# Sequence changes in a minibinder against a GntR C-terminal domain-containing protein

The target is a GntR C-terminal domain-containing protein from Rhodobacterales.

Target sequence: MLSRDGRSLIVASLDHNQMAELYVVRGELEGLAARLAARHATAEEVRVLREMVEEDDALRDNPAALARANRRFHKQIHLASHNRYLVQQLDLVHRSMALMATSSLAVHGRGAIAQDEHNNIVKMIEQRNEDGADEALRLHISVAFMTRLKQDAARRKEEG

Starting binder sequence: SIIEIIREKINNPDKQEELMDILDDYIFTYAEEKGGIDNASKDNEEFRIALAAYKYLFEKKYRQ

The two are predicted to dock like this:
Amino acid sequence: MLSRDGRSLIVASLDHNQMAELYVVRGELEGLAARLAARHATAEEVRVLREMVEEDDALRDNPAALARANRRFHKQIHLASHNRYLVQQLDLVHRSMALMATSSLAVHGRGAIAQDEHNNIVKMIEQRNEDGADEALRLHISVAFMTRLKQDAARRKEEG
Amino acid sequence: SIIEIIREKINNPDKQEELMDILDDYIFTYAEEKGGIDNASKDNEEFRIALAAYKYLFEKKYRQ
């Protein structure tokens, strides 16, 4: 990115707005997926989610591996919602995120926090707590978005 | 290599969903390691090609 003036700055601002809009939609749809998973997930699907959280905990210091694990974890929740139309919309959201390069897992300490958030989501699903699962996943998305905004602001200040 | 996978699958409609999943994983993983797409793009021509292929497939599938 060049300096803050002209077309480069305008483009950067539009990308930020697009990301914010996408994260609002993502939060709502992911929350619904967690709510439906708490209600509809089979015992086997719940066990898979628990195993994923336990296995992924070893990846806390490897952001690339954790990013792959995070994507698998979210996808498993989407599938456990047992709503094919919701899964289709979430596929679009997640593929749109790849185009925007939205990741916060490289931020110091974020990986450990994200795993704690994943554990809480699974706990809510294990308990069949629909409202709790919804809230936990929406919070997880909100924290991820705010972490990315903070990282972006810090990077621009350092670059100058 | 990701380039060989793209060559094999990109023109086969039956393989395009699989290719999108492969590219999605590749893009997220590499960009995470590099601190974002901009940084990843600077360092790696294969990444730029993968990203272009992904954008093409994305627009083809979700195109308005």

All structures and binding outcomes described here are computed predictions, not measurements.

(1) The first mutant makes two changes to the starting binder, M20E in helix 2 and Y62A in helix 4. Met20 rests against target Arg95, while Tyr62 lies against target Leu92 and Arg95 and hydrogen-bonds to the arginine. Predicted binding is weaker, and the starting design remains the incumbent. The mutant cannot be placed reliably on the target. Removing hydrophobic surface from around Arg95 may cost more than an added negative charge returns, though the two changes cannot be separated.

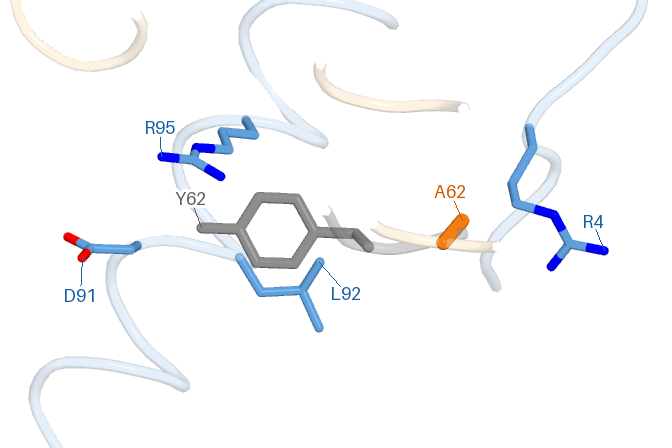
Binder change Y62A near target Asp91, Leu92 and Arg95, with the old side chain in gray, the new one in orange and target residues in blue. Each close-up shows one of several predicted models, with close polar atoms joined by dashes; the text counts only contacts that most of the models share.

(2) Y62W alone replaces the binder tyrosine that contacts target Leu92 and Arg95 with a larger aromatic residue. The modelled interaction gets weaker, and no dependable binding arrangement emerges. An aromatic ring as such seems insufficient here: tryptophan lacks the hydroxyl that can accept a hydrogen bond from arginine, and its bulk may fit poorly.

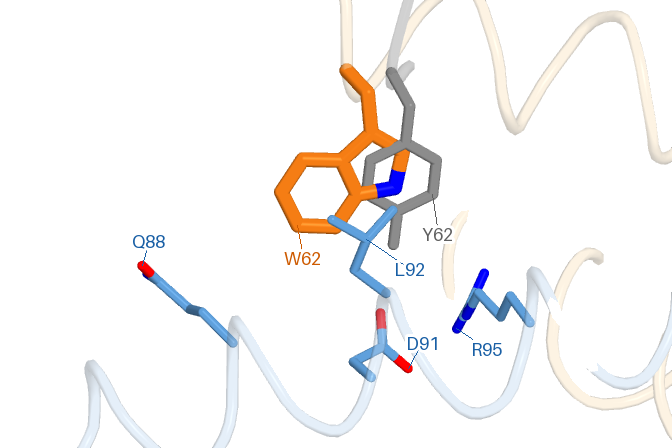
Binder change Y62W beside target Gln88, Asp91, Leu92 and Arg95.

(3) M20I and E32L both fall in binder helix 2. Met20 touches target Arg95; Glu32 touches target Ala67 and hydrogen-bonds to Ser103 and the backbone of Leu105. The pair weakens predicted binding and leaves the binder's position uncertain. A leucine side chain cannot make glutamate's hydrogen bonds, and branched isoleucine is less adaptable than methionine, so either change could be responsible.

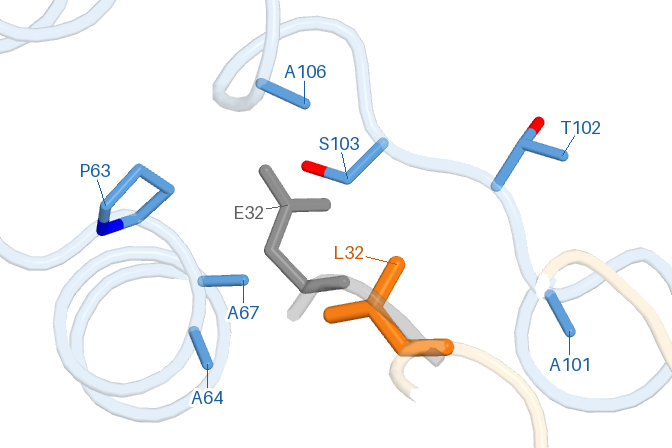
Binder change E32L among target Pro63, Ala67, Ser103 and Ala106.

(4) I37V shortens a binder loop residue that contacts target Leu99 and Ala101, and Y62E puts an acid in place of the ring beside target Leu92 and Arg95. Predicted binding is weaker, with no trustworthy model of the complex. Glutamate could in principle pair with Arg95, but it probably cannot replace the ring's packing. The smaller valine may add to the loss.

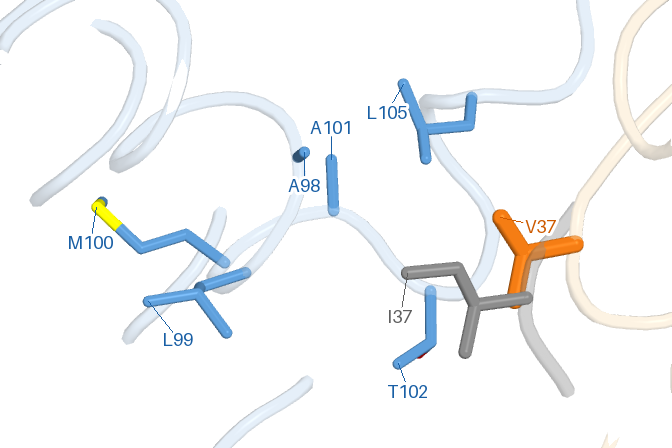
Binder change I37V near target Ala98, Leu99, Ala101 and Thr102.

(5) D25E lengthens an acidic side chain in binder helix 2 that lies against target Arg68. The modelled interaction is essentially unchanged, and the change is not kept. Glu25 only grazes target Arg68 and Arg71, suggesting that extra reach with the same charge offers no better pairing.

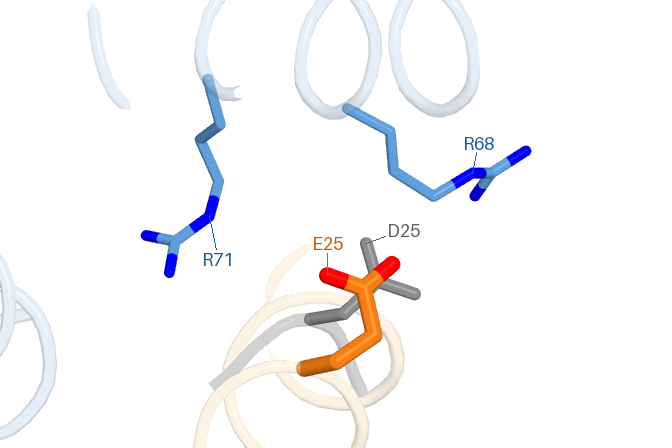
Binder change D25E with target Arg68 and Arg71.

(6) This mutant combines E17R in helix 2 with K55V in helix 4. In the incumbent, Glu17 forms a salt bridge with target Arg95, and Lys55 leans on target Leu99. The result is weaker predicted binding, without a reliable placement of the binder. Reversing the charge beside Arg95 plausibly turns attraction into repulsion, although valine's shorter reach toward Leu99 could also matter.

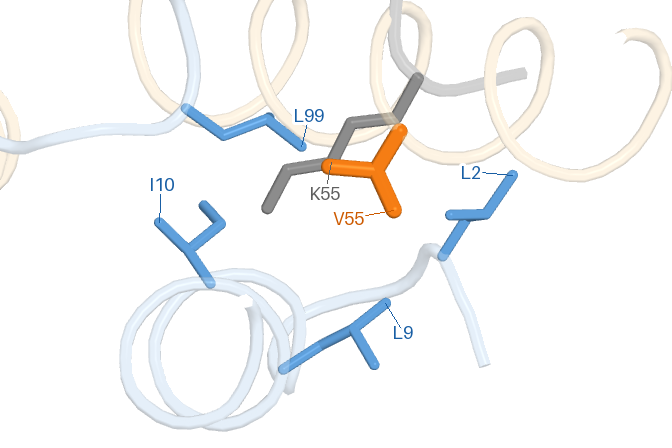
Binder change K55V near target Leu2, Leu9, Ile10 and Leu99.

(7) T29W enlarges a helix 2 residue that touches target Arg68. It comes with Y54E, which replaces a helix 4 tyrosine that contacts target Arg95, Ala98 and Leu99 and hydrogen-bonds to the Arg95 backbone. The modelled interaction gets weaker, and the complex is too uncertain for new contacts to be assigned. A charge against nonpolar Ala98 and Leu99 is one likely cost, and crowding by tryptophan is another.

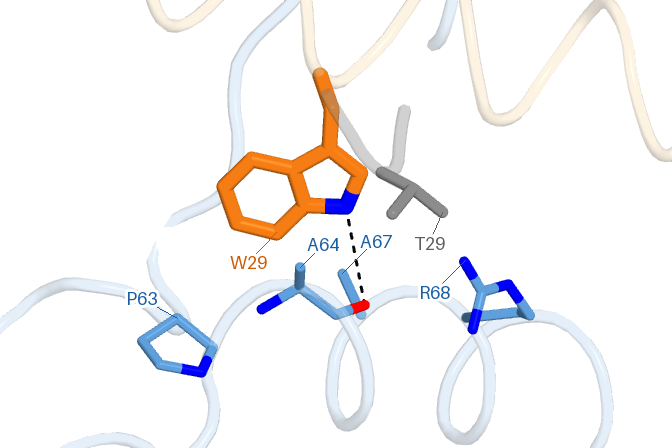
Binder change T29W beside target Pro63, Ala64, Ala67 and Arg68.

(8) F28L replaces the helix 2 phenylalanine lying against target Arg71, and L51Y replaces a helix 4 leucine that has no consistent target contact. Predicted binding is stronger, and this mutant becomes the incumbent. Leu28 retains the Arg71 contact and also meets target Ala98 and Ala101, while Tyr51 rests on target Leu99 and hydrogen-bonds to its backbone. Elsewhere, binder Asp24 and Thr29 gain hydrogen bonds to target His94 and Arg71, respectively, and binder Asp25 gains a salt bridge to target Arg68. Binder Phe58 loses touch with target Leu92, and binder Tyr62 loses its hydrogen bond to target Arg95. Leucine may let helix 2 settle better while tyrosine adds an anchor, but neither can be credited alone.

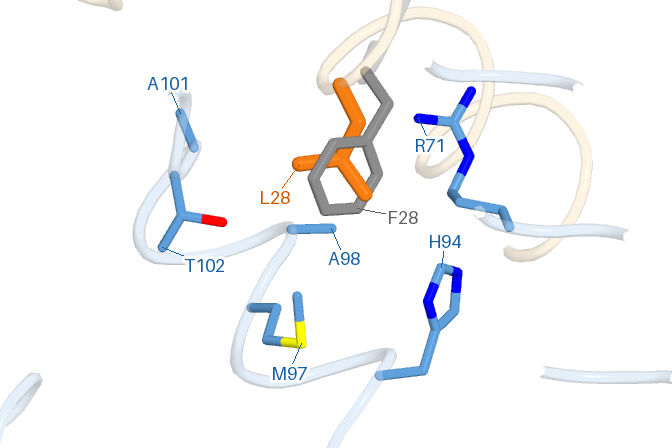
Binder change F28L among target Arg71, His94, Ala98 and Ala101.

(9) E32L is paired with K55Y. In the new incumbent, Glu32 contacts target Ala67 and hydrogen-bonds to Ser103 and the backbone of Ser104, Leu105 and Ala106; binder Lys55 touches target Leu99. Together the changes weaken the modelled interaction. Leu32 makes only packing contacts, with target Ala67 and Ala106, and Tyr55 stays on Leu99. The binder shifts, drawing its Leu28 away from target Ala98 and Ala101. Loss of the polar attachment to the target loop is a plausible cause, as in mutant 3, though neither mutant isolates E32L.

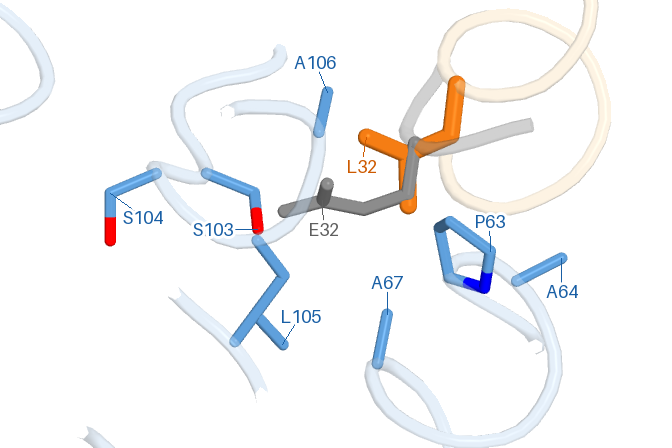
Binder change E32L with target Ala67 and the segment from Ser103 to Ala106.

(10) Y54L alone removes the binder ring that spans target Arg95, Ala98 and Leu99, along with its hydrogen bond to the Arg95 backbone. Predicted binding is weaker. Leu54 reaches only Leu99, and the binder moves, so that its Asp24 loses the hydrogen bond to target His94 and comes up against Arg95. In this background, the rearrangement apparently fails to make up for the tyrosine's contacts.

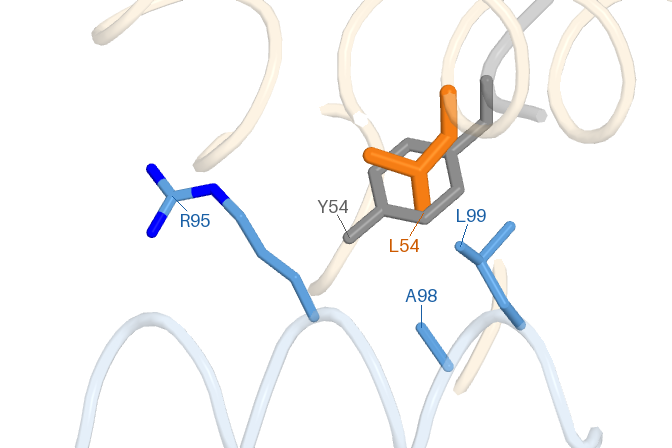
Binder change Y54L beside target Arg95, Ala98 and Leu99.

(11) D24A removes a helix 2 carboxylate that hydrogen-bonds to target His94 and forms a salt bridge with target Arg95. The modelled interaction gets stronger, and the change is carried forward. Ala24 only brushes target His94 and Ala98, but binder Phe58 regains target Leu92, and binder Tyr62 recovers its hydrogen bond to Arg95. The aspartate's polar contacts may not have repaid the cost of stripping water from its charge, and a small side chain may let other residues seat better.

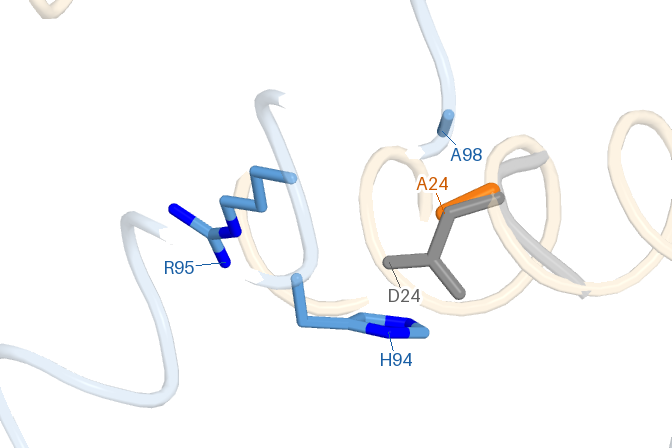
Binder change D24A facing target His94, Arg95 and Ala98.

(12) I27A trims a helix 2 isoleucine that makes only glancing contact with target Ala98 and Ala101. The mutant has weaker predicted binding than the incumbent. Ala27 just reaches Ala98, binder Asp25 loses its salt bridge to target Arg68, and binder Asp38 approaches the like charge of target Glu159. The small loss of direct contact explains little; isoleucine may instead help hold the binder's shape or orientation.

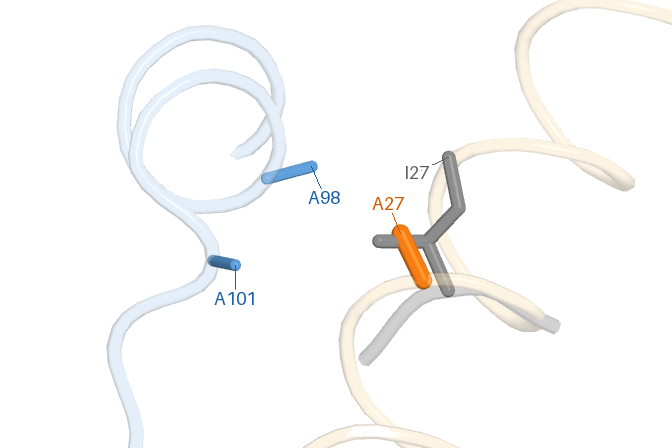
Binder change I27A near target Ala98 and Ala101.

(13) I37Y and F58L alter the binder's loop and helix 4. Ile37 lies against target Ala101, with a hydrogen bond between their backbones, and Phe58 covers target Leu92, Arg95 and Leu99. Predicted binding is much weaker. Tyr37 still touches Ala101 but lacks the backbone bond, and Leu58 falls short of Leu92. Binder Tyr62 also stops packing against target Arg95, and binder Asp25 loses its salt bridge to target Arg68. Disturbing two separate anchoring points may account for the size of the loss.

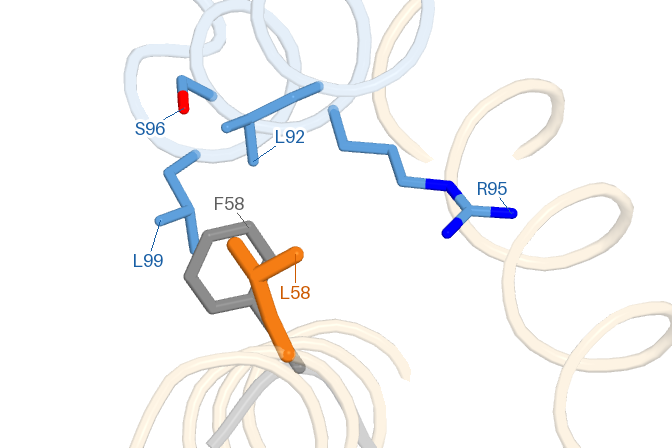
Binder change F58L against target Leu92, Arg95, Ser96 and Leu99.

(14) A40S, at a helix 3 position with no lasting target contact, is combined with Y54L. Tyr54 still contacts target Arg95, Ala98 and Leu99 and hydrogen-bonds to the Arg95 backbone. The modelled interaction gets stronger, making this mutant the incumbent. Ser40 forms no persistent contact, and Leu54 touches only Leu99. The binder shifts, bringing its Ile27 onto target Ala98 and its Ile37 onto target Thr102. In exchange, binder Asp25 loses its salt bridge to target Arg68, Leu28 leaves target Ala101, and Glu32 loses its hydrogen bond to target Ser103. The contrast with mutant 10 suggests that leucine's effect depends on context. A40S, the earlier D24A or both could make the difference, and the contacts do not settle which.

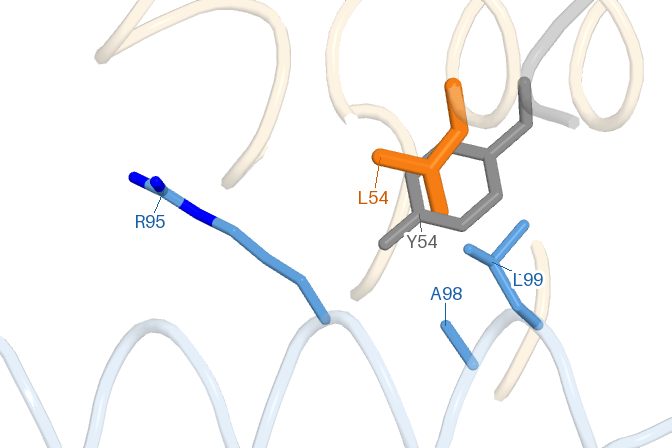
Binder change Y54L with target Arg95, Ala98 and Leu99.

(15) K34N replaces a helix 2 lysine that has no regular contact with the target. Predicted binding stays about the same, and the incumbent is retained. Asn34 does not engage the target either, which probably explains why losing the charge matters little.

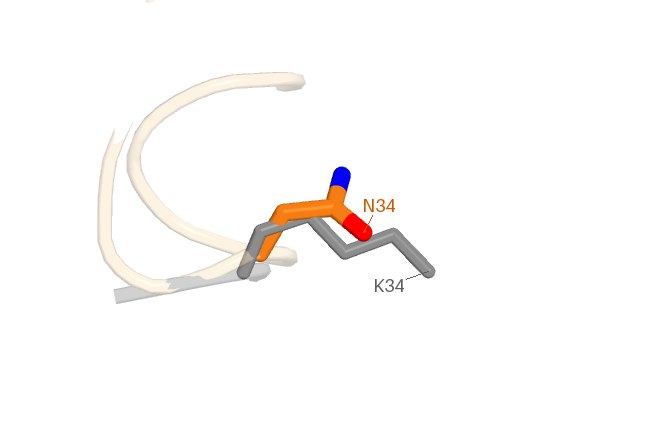
Binder change K34N, with no target residue near enough to be drawn.

(16) K34N is next combined with R48Q in helix 4; neither original residue touches the target consistently. There is no appreciable change in the modelled interaction, and neither is kept. Both new amides remain off the interface, although binder Thr29 loses contact with target Ala64. These two positive charges appear to contribute little.

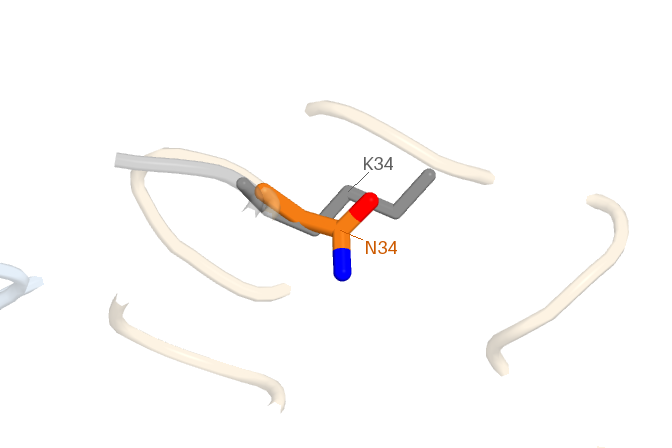
Binder change K34N in the double mutant, with no target residue within drawing range.

(17) L28Y and Y51L exchange residue types at two binder positions. Leu28 sits against target Arg71 and Ala98, and Tyr51 contacts target Leu99 and hydrogen-bonds to its backbone. The exchange makes predicted binding weaker. Tyr28 lies instead against target His94, Met97 and Val107, while Leu51 touches target Leu99 and Thr102 without the hydrogen bond. Binder Asp25 and Thr29 both lose hydrogen bonds to target Arg71, though they find other contacts. This mirrors mutant 8 and suggests that a ring at position 28 displaces helix 2, that the hydroxyl at position 51 matters, or both.

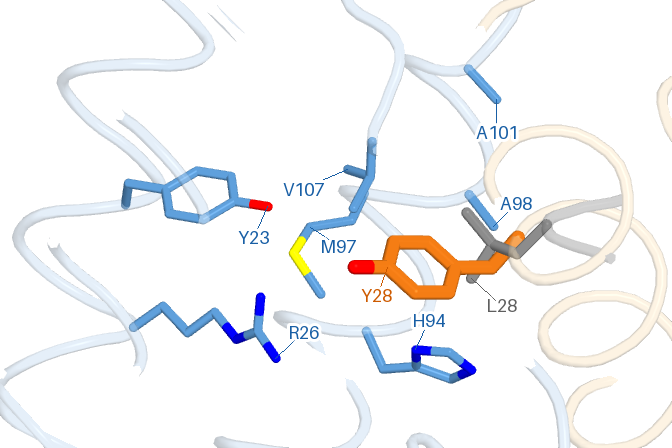
Binder change L28Y among target His94, Met97, Ala98 and Val107.

(18) E17S removes the binder acid paired with target Arg95, and L54K puts a positive charge where leucine meets target Leu99. The modelled interaction gets far weaker, and no credible binding geometry remains. Losing the salt bridge and placing lysine on a nonpolar patch near Arg95 are both likely penalties, with their shares unknown.

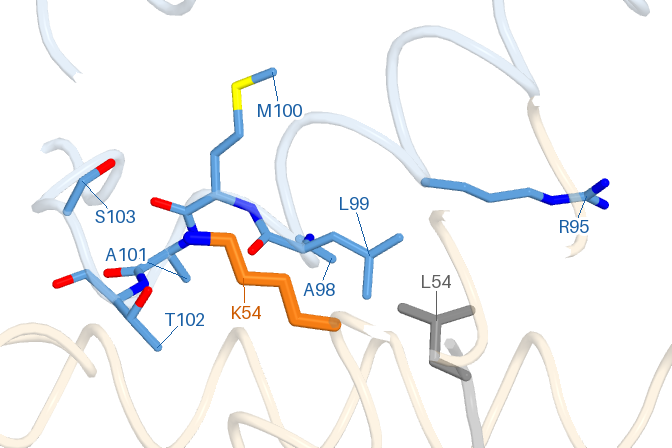
Binder change L54K, overlaid on the incumbent's pose, near target Arg95, Ala98, Leu99 and Thr102.

The best design overall is mutant 14, which carries D24A, F28L, A40S, L51Y and Y54L. Its predicted binding is far stronger than that of the starting binder, and its interface is modelled with confidence.

Final binder sequence: SIIEIIREKINNPDKQEELMDILADYILTYAEEKGGIDNSSKDNEEFRIAYAALKYLFEKKYRQ

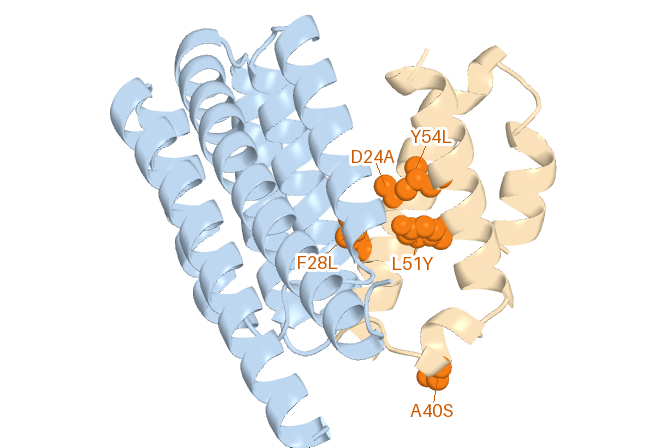
The whole final complex, with the target in pale blue, the binder in pale orange and side chains that differ from the start as orange spheres.

The predictions favor a binder whose helices 2 and 4 surround target Arg95 with both charge and packing. Binder Glu17 and Asp21 supply salt bridges and Met20 supplies a flexible nonpolar contact, while Phe58 and Tyr62 extend onto target Leu92, with the tyrosine also hydrogen-bonding to Arg95. The target stretch from Ala98 to Thr102 suits hydrophobic side chains at binder positions 27, 28, 37, 47 and 54, together with a tyrosine at 51 that reaches the target backbone. Toward target Arg71, the favored arrangement has binder Asp25 and Thr29 as polar partners and Leu28 alongside, with Glu32 near target Ala67. Binder position 24 does better with small, neutral alanine than with aspartate, and the choice of tyrosine or leucine at 54 depends on the rest of the sequence.

The predictions disfavor replacing binder Tyr62 or trimming Ile27. On the less direct evidence of paired changes, they also disfavor a charge at position 54, loss of the acid at 17 or 32, an aromatic ring at 28 or 37, and loss of the ring at 58. Neutralizing binder Lys34 and Arg48, away from the interface, brings no predicted gain.